Biochemist: What surface does this nanobody cover on its target, the NlpE C-terminal OB domain-containing protein from Pedobacter?

Structural biologist: A patch of strands, loops and a short helical stretch, mixing acidic and hydrophobic side chains. Every structure and binding change here is a computed prediction, not an observation.

Biochemist: These are the starting sequences, numbered sequentially rather than by an antibody scheme.

Target: MCTRKKLVCVVLLAMGLLWACSGNKGSEQEKGKSLTLKGLYSYGPEVKSFTDCDEGREYWVADSAKNLELEYTNLGFEKPYTPVYIEVECHLVKSDTTTVTGGYDSTMVVTKVLKMSKEIPEGPCNQ

Nanobody: QVQLVESGGGLVQAGGSLRLSCAASRRTSTIGIVAWFRQAPGKEREFVAKITWETGSTTYGDSVKGRFTISRDNAEYLVYLQMDSLKPEDTAVYYCAALASIRGQPPGGPTEYWGQGTQVTVSS

Predicted structure:
Amino acid sequence: MCTRKKLVCVVLLAMGLLWACSGNKGSEQEKGKSLTLKGLYSYGPEVKSFTDCDEGREYWVADSAKNLELEYTNLGFEKPYTPVYIEVECHLVKSDTTTVTGGYDSTMVVTKVLKMSKEIPEGPCNQ
Amino acid sequence: QVQLVESGGGLVQAGGSLRLSCAASRRTSTIGIVAWFRQAPGKEREFVAKITWETGSTTYGDSVKGRFTISRDNAEYLVYLQMDSLKPEDTAVYYCAALASIRGQPPGGPTEYWGQGTQVTVSS
């Protein structure tokens, strides 16, 4: 009498091993987990920065999406560096202390702009 | 084109204080960030502190938080690093660095500038 339990266990173990060994997104281990971050973005000629207001971390910003800086510029601020609220998809690259940007926690490579707003929502970024 | 000159380094006893200065050359540029880095012999360069020129926002490396203070004098284009409660582990060459734009340069990003460094030695 082949038990239903033993058959199910064998199938699950085989599937589990396949997932553990091969099907994983090896790309996550390679570089830059895809993240969604929310915080304040400041942009100007010399400085491109993001603050994660919940954690207090500060990132240098690289616009890989190609539209982050354009959307900011289209807001039409008279002064550079006016902070705006953003929500973005990104990945993080360790900072290199051989460059001046080595003073940031990481470089945030923005891959998609989800939201940009002049109005800063109630919460840790407000003040 | 832009030259950074550090001063104020020297020998000090543990628990003492020292003030470093960084002066930009007279040539006109728009300063974005001024930062201090340090490097001890046989160690990698370490971030110490930075100040964003336009906003005055400051950030510190974990090893110096609460002991070091970065500040600026906008009118004189000077940046200071006040170092208090010094430890032998603070012994290093301290470099002033800046991320700045040169007037008339096309938009394409700012240029990095580095000073020659100033030695700080903390004896126990």

Is the first candidate, W53→S in the binder's CDR2, a predicted upgrade for binding?

Structural biologist: No, it's a sideways move. Neither tryptophan nor serine keeps a lasting hold on the target, so the ring seems dispensable. The starting design remains the running best.

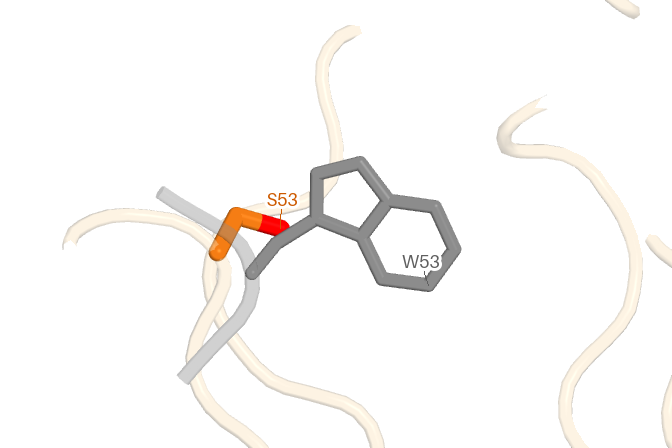
W53→S has no target residue near enough to draw; close-ups show old side chains in gray, new ones in orange and target residues in blue. The close-ups each come from a single predicted structure, whose polar contacts are dashed; the description keeps to bonds found in a majority of the models.

Biochemist: What is the expected affinity change for G32→R in CDR1?

Structural biologist: A large decrease. Glycine just grazes the target's E46 and V47. Arginine could in principle pair with that glutamate, but the complex no longer has a reliable predicted arrangement.

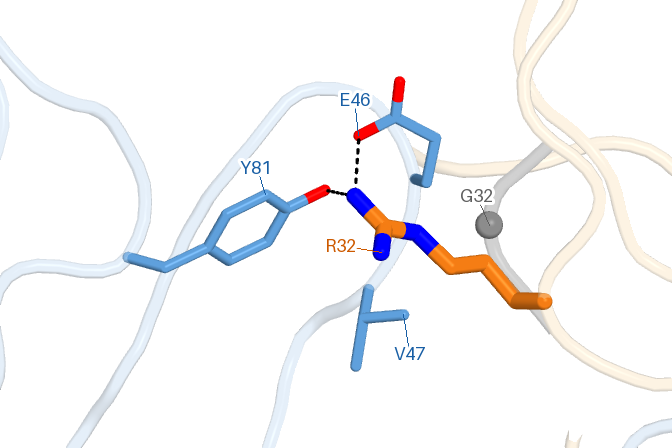
G32→R is shown with target E46, V47 and Y81.

Biochemist: Characterise the predicted binding outcome of G32→A.

Structural biologist: Severely impaired binding. Just one added methyl group leaves the binder's placement uncertain. I infer that there is no room beside target E46 and V47, or that the loop needs a backbone shape only glycine adopts easily.

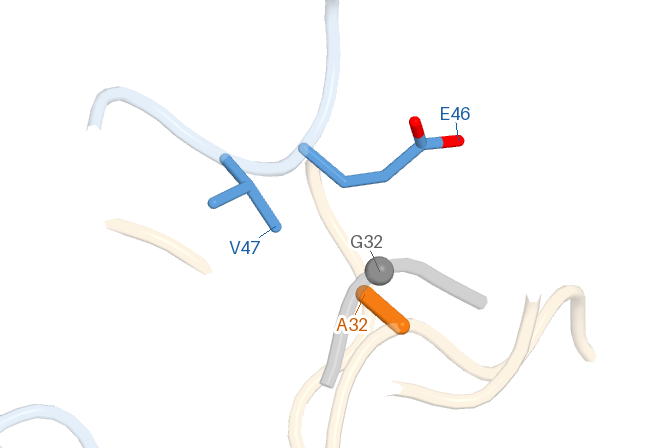
G32→A is shown with target E46 and V47.

Biochemist: Is T59→D in CDR2, with L99→R in CDR3, a predicted upgrade over the running best?

Structural biologist: No, it's a steep downgrade. The binder's T59 hydrogen-bonds to target E58, and its L99 rests against target W60 and V100. Aspartate might repel E58, and arginine brings charge to a greasy spot. Without a dependable pose, I can't divide the blame.

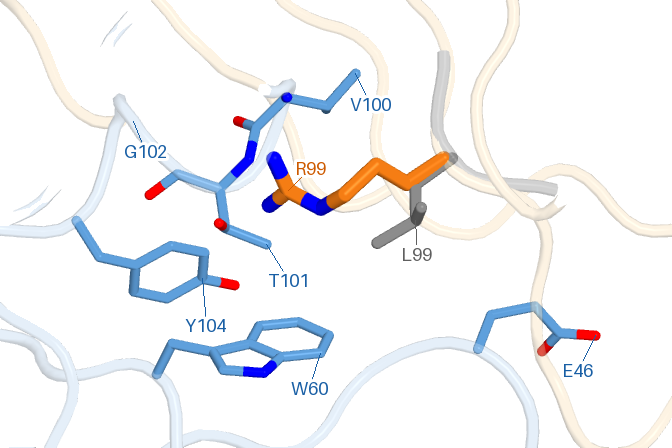
L99→R is superposed on the earlier design's pose, near target E46, W60, V100 and Y104.

Biochemist: What affinity change is expected from I31→L with G32→F?

Structural biologist: A large decrease. Both original CDR1 residues brush target E46, and this candidate can't be placed with confidence. Losing the glycine could suffice, given the alanine result, so leucine's own effect is unknown.

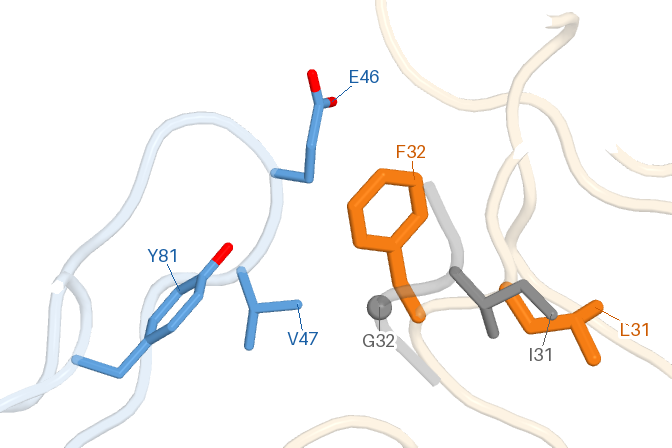
I31→L and G32→F are shown with target E46, V47 and Y81.

Biochemist: How does predicted binding fare with T52→L and E54→Y in CDR2?

Structural biologist: It improves, and this becomes the running best. The glutamate lay against target Y81, while tyrosine covers both P80 and Y81, plausibly because a flat ring suits those cyclic side chains. Leucine keeps threonine's light touch on target V47 and also grazes Y104. Elsewhere, binder K50 trades packing against target G103 for a hydrogen bond to its backbone, and binder W114 reaches target T98. Neither swap can take sole credit.

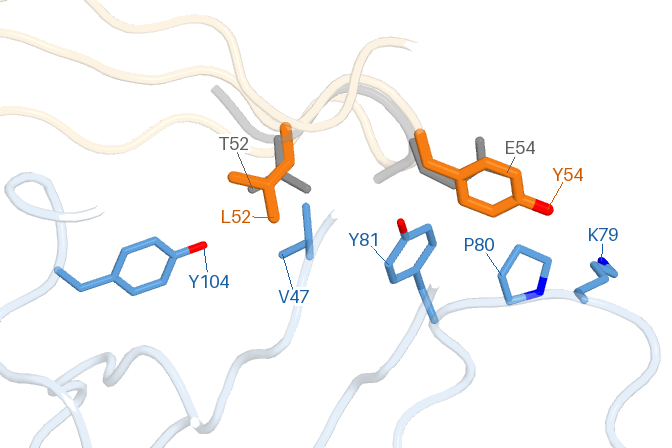
T52→L and E54→Y are shown with target V47, P80, Y81 and Y104.

Biochemist: Is T30→K in CDR1 a predicted upgrade on that?

Structural biologist: No, it's a downgrade. Threonine and lysine both lean against target E46, and no salt bridge appears despite the opposite charges. The contacts don't explain the loss.

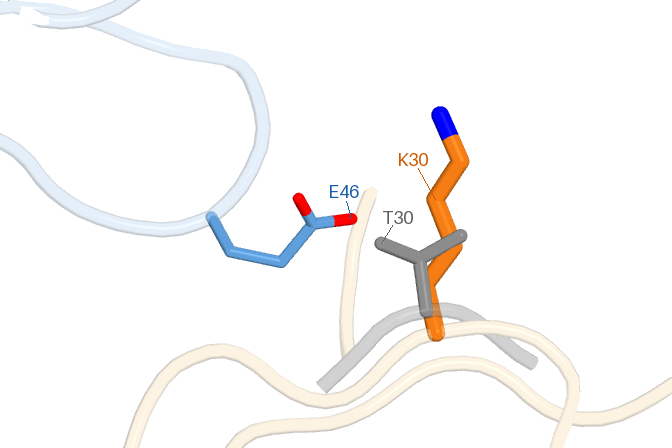
T30→K is shown with target E46.

Biochemist: What is the expected affinity change for I33→E in CDR1 with Y54→L?

Structural biologist: A large decrease. The binder's I33 nestles among target V47, V100 and Y104. Glutamate keeps only Y104, adding a hydrogen bond to it, while leucine at 54 keeps Y81 but loses P80. The binder's K50–G103 bond and W114–T98 contact also go, though its A97 meets target V100. Charge in a hydrophobic cluster is probably costly, but either swap may contribute.

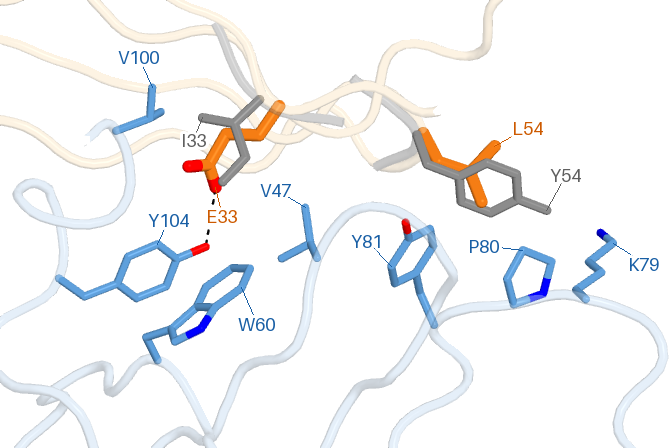
I33→E and Y54→L are shown with target V47, P80, Y81, V100 and Y104.

Biochemist: Characterise the modelled outcome of G32→N.

Structural biologist: Severely impaired binding, with no trustworthy pose. Asparagine can often adopt backbone shapes typical of glycine, yet it doesn't stand in here. Crowding near target E46 and V47 would fit every replacement so far.

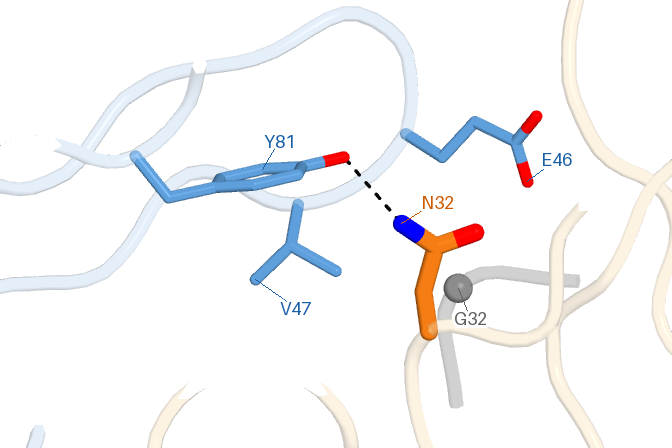
G32→N is shown with target E46, V47 and Y81.

Biochemist: Is L99→E with E112→D, both in CDR3, a predicted upgrade?

Structural biologist: No, it's a major downgrade. The binder's E112 lies along target T99 and V100 and hydrogen-bonds to the V100 backbone, which the shorter aspartate may not reach. Glutamate at 99 would put charge where leucine meets W60 and V100. Both explanations are guesses, since the docking is uncertain.

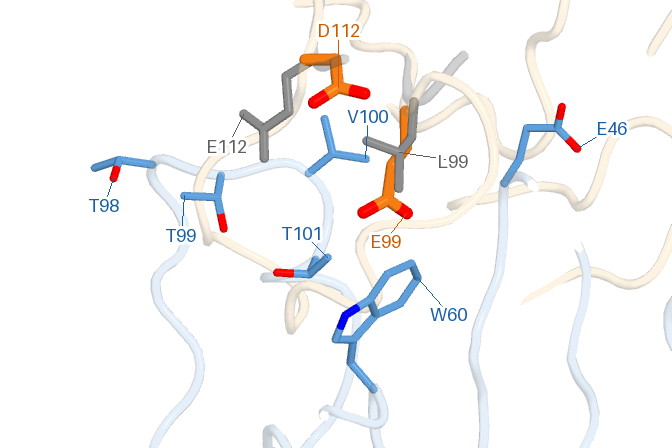
L99→E and E112→D are overlaid on the earlier design's pose, near target E46, W60, T99 and V100.

Biochemist: What should L52→D do to computed affinity?

Structural biologist: Decrease it. Leucine's glancing contacts with target V47 and Y104 vanish, and aspartate makes no steady replacements. Binder Y54 also loses target P80, and binder K50 goes back from hydrogen bonding with G103 to simply touching it. Leucine may therefore help seat its CDR2 neighbours.

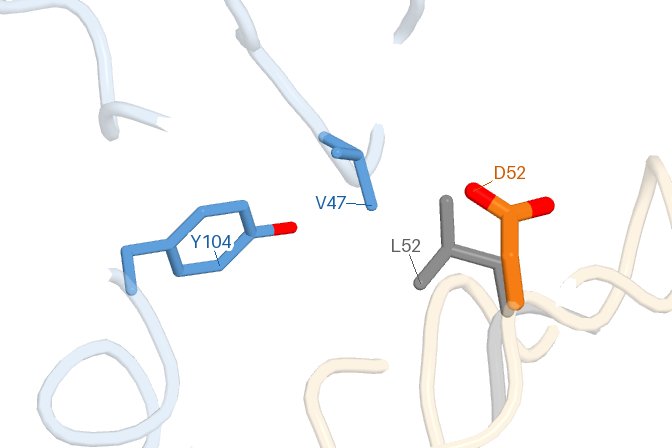
L52→D is shown with target V47 and Y104.

Biochemist: Characterise the predicted binding outcome of L99→H.

Structural biologist: Greatly impaired binding. Histidine still meets target W60 and V100 and even adds a hydrogen bond to the E46 backbone, although binder P110 loses E46. This swap comes alone, so position 99 itself matters. A flat, polar ring presumably fits the hydrophobic site less well than leucine.

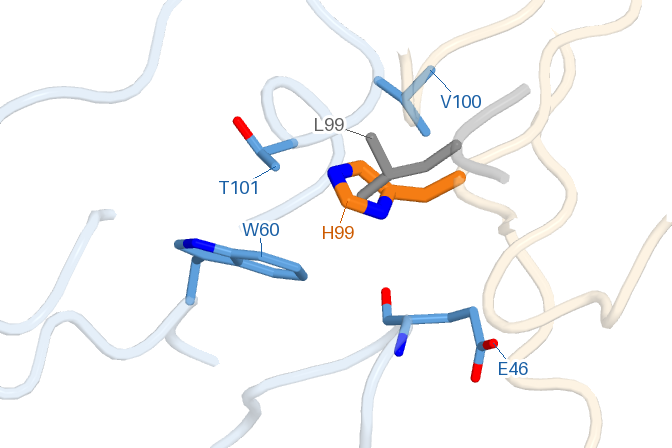
L99→H is shown with target E46, W60 and V100.

Biochemist: Is I33→P with T59→I a predicted upgrade over the running best?

Structural biologist: No, it's a large downgrade, and no convincing arrangement emerges. Proline could distort CDR1 where it meets target V47, V100 and Y104. Isoleucine lacks the hydroxyl that threonine offers target E58. Either could be responsible.

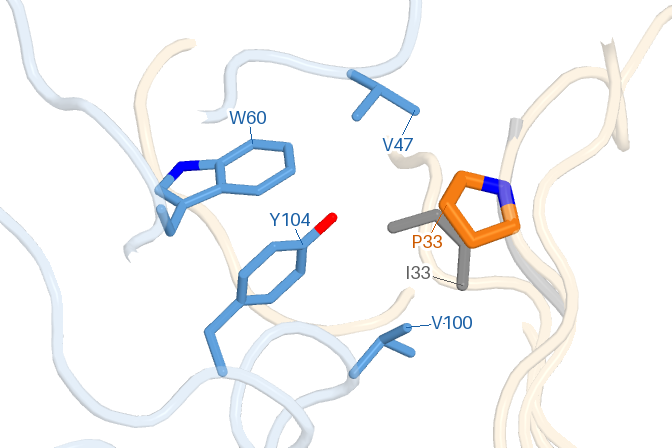
I33→P is superposed on the earlier design's pose, near target V47, V100 and Y104.

Biochemist: What is the expected affinity change for I33→L?

Structural biologist: An increase, making this the running best, with L52 and Y54 carried along. Leucine keeps target V47 and Y104 but gives up V100. Binder S101 gains target P45, while binder W114 loses T98. That exchange doesn't obviously explain the gain. Perhaps moving the branch away from the backbone lets an equally hydrophobic residue sit more comfortably.

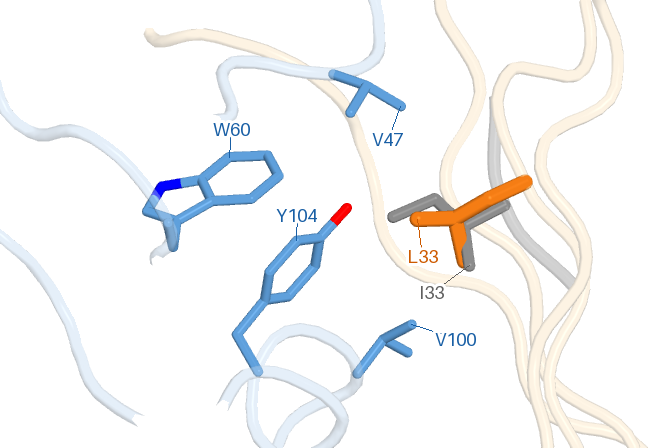
I33→L is shown with target V47, V100 and Y104.

Biochemist: How does modelled binding respond to L99→V with Q105→M in CDR3?

Structural biologist: It's impaired. The shorter valine keeps target V100 but touches E46 instead of W60. Binder S101 stops nestling against P45 and E46, binder T30 switches from packing to hydrogen bonding with E46, and binder F47 gains G102. Neither residue at 105 engages the target, so I suspect the lost reach at 99, though it isn't isolated.

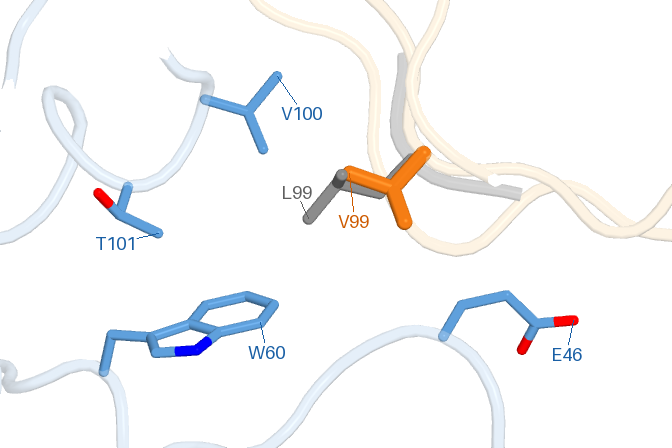
L99→V is shown with target E46, W60 and V100.

Biochemist: Is G109→E in CDR3 a predicted upgrade?

Structural biologist: No, it's a sideways move, so the running best keeps its glycine. Neither residue makes lasting contact with the target, which probably leaves room for a charged side chain.

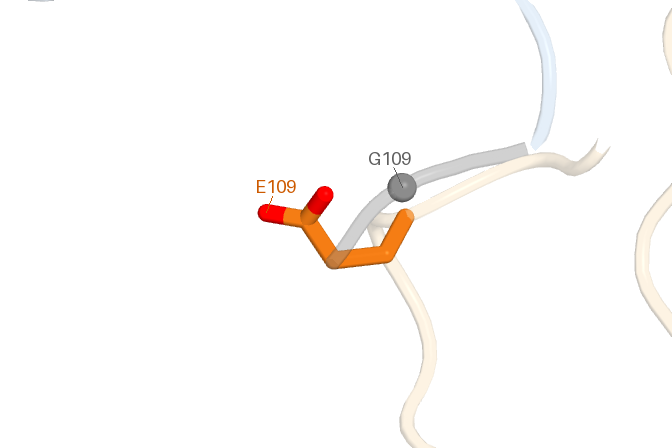
G109→E has no target residue close enough to draw.

Biochemist: What is the expected affinity change for G32→K with P106→E in CDR3?

Structural biologist: A large decrease, with the binder's position unresolved. Its P106 has no stable target contact, though it might shape the loop. Adding a side chain at 32, beside target E46 and V47, is the likelier cause, given the single swaps there.

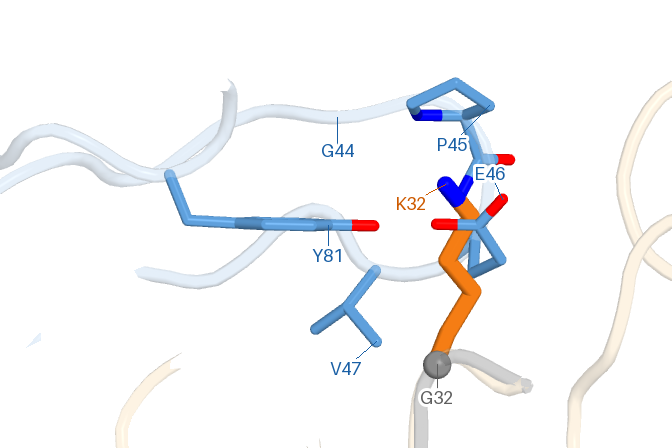
G32→K is overlaid on the earlier design's pose, near target P45, E46, V47 and Y81.

Biochemist: Characterise the predicted binding outcome of Y54→V with P110→E in CDR3.

Structural biologist: Impaired binding. Valine holds target Y81 but loses P80, as leucine does. The binder's P110 sits against target E46 and W60, whereas glutamate makes no steady contact, possibly repelled by E46. Binder S101 also loses P45. With both sites giving up contacts, the cost may be shared.

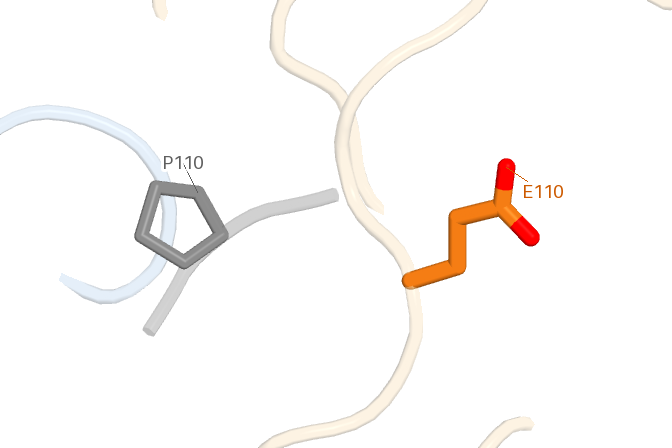
P110→E is shown with the old binder superposed on the new pose and no target residue near enough to draw.

Biochemist: Which design comes out best overall?

Structural biologist: The one carrying I33→L, T52→L and E54→Y. It is predicted to bind far better than the start, with a confidently modelled interface.

Its sequence: QVQLVESGGGLVQAGGSLRLSCAASRRTSTIGLVAWFRQAPGKEREFVAKILWYTGSTTYGDSVKGRFTISRDNAEYLVYLQMDSLKPEDTAVYYCAALASIRGQPPGGPTEYWGQGTQVTVSS

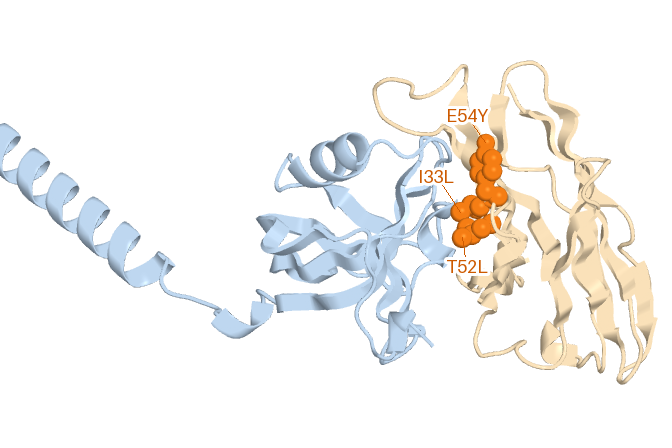
The whole final complex shows the target in pale blue, the binder in pale orange and the changed side chains as orange spheres.

Biochemist: So what does this target want from a binder?

Structural biologist: The predictions favor well-fitted hydrophobic side chains: leucine at binder 33 against target V47 and Y104, and leucine at 99 against W60 and V100. In CDR2 they favor leucine at 52 together with tyrosine at 54, whose ring spans target P80 and Y81. Position 32 should stay glycine.

Around these, the modelled interface keeps binder K50 in a salt bridge with target E58, and T59 hydrogen-bonded to the same glutamate. Binder T30, S101 and P110 gather around target E46, while E112 bonds to the V100 backbone. Framework residues F37, R45, F47 and W114 line the target's stretch from T97 to G103, though no swap tests them.

The predictions argue against any side chain at 32, histidine at 99, aspartate at 52 and lysine at 30. Less certainly, since those swaps come in pairs, they disfavor charge at 33, 99 or 110, proline at 33, smaller residues at 54 or 99, and replacing T59 or E112. Positions 53 and 109 tolerate the swaps tried, without benefit. Here, preserving a snug hydrophobic fit appears to matter more than adding a hydrogen bond or an opposite charge.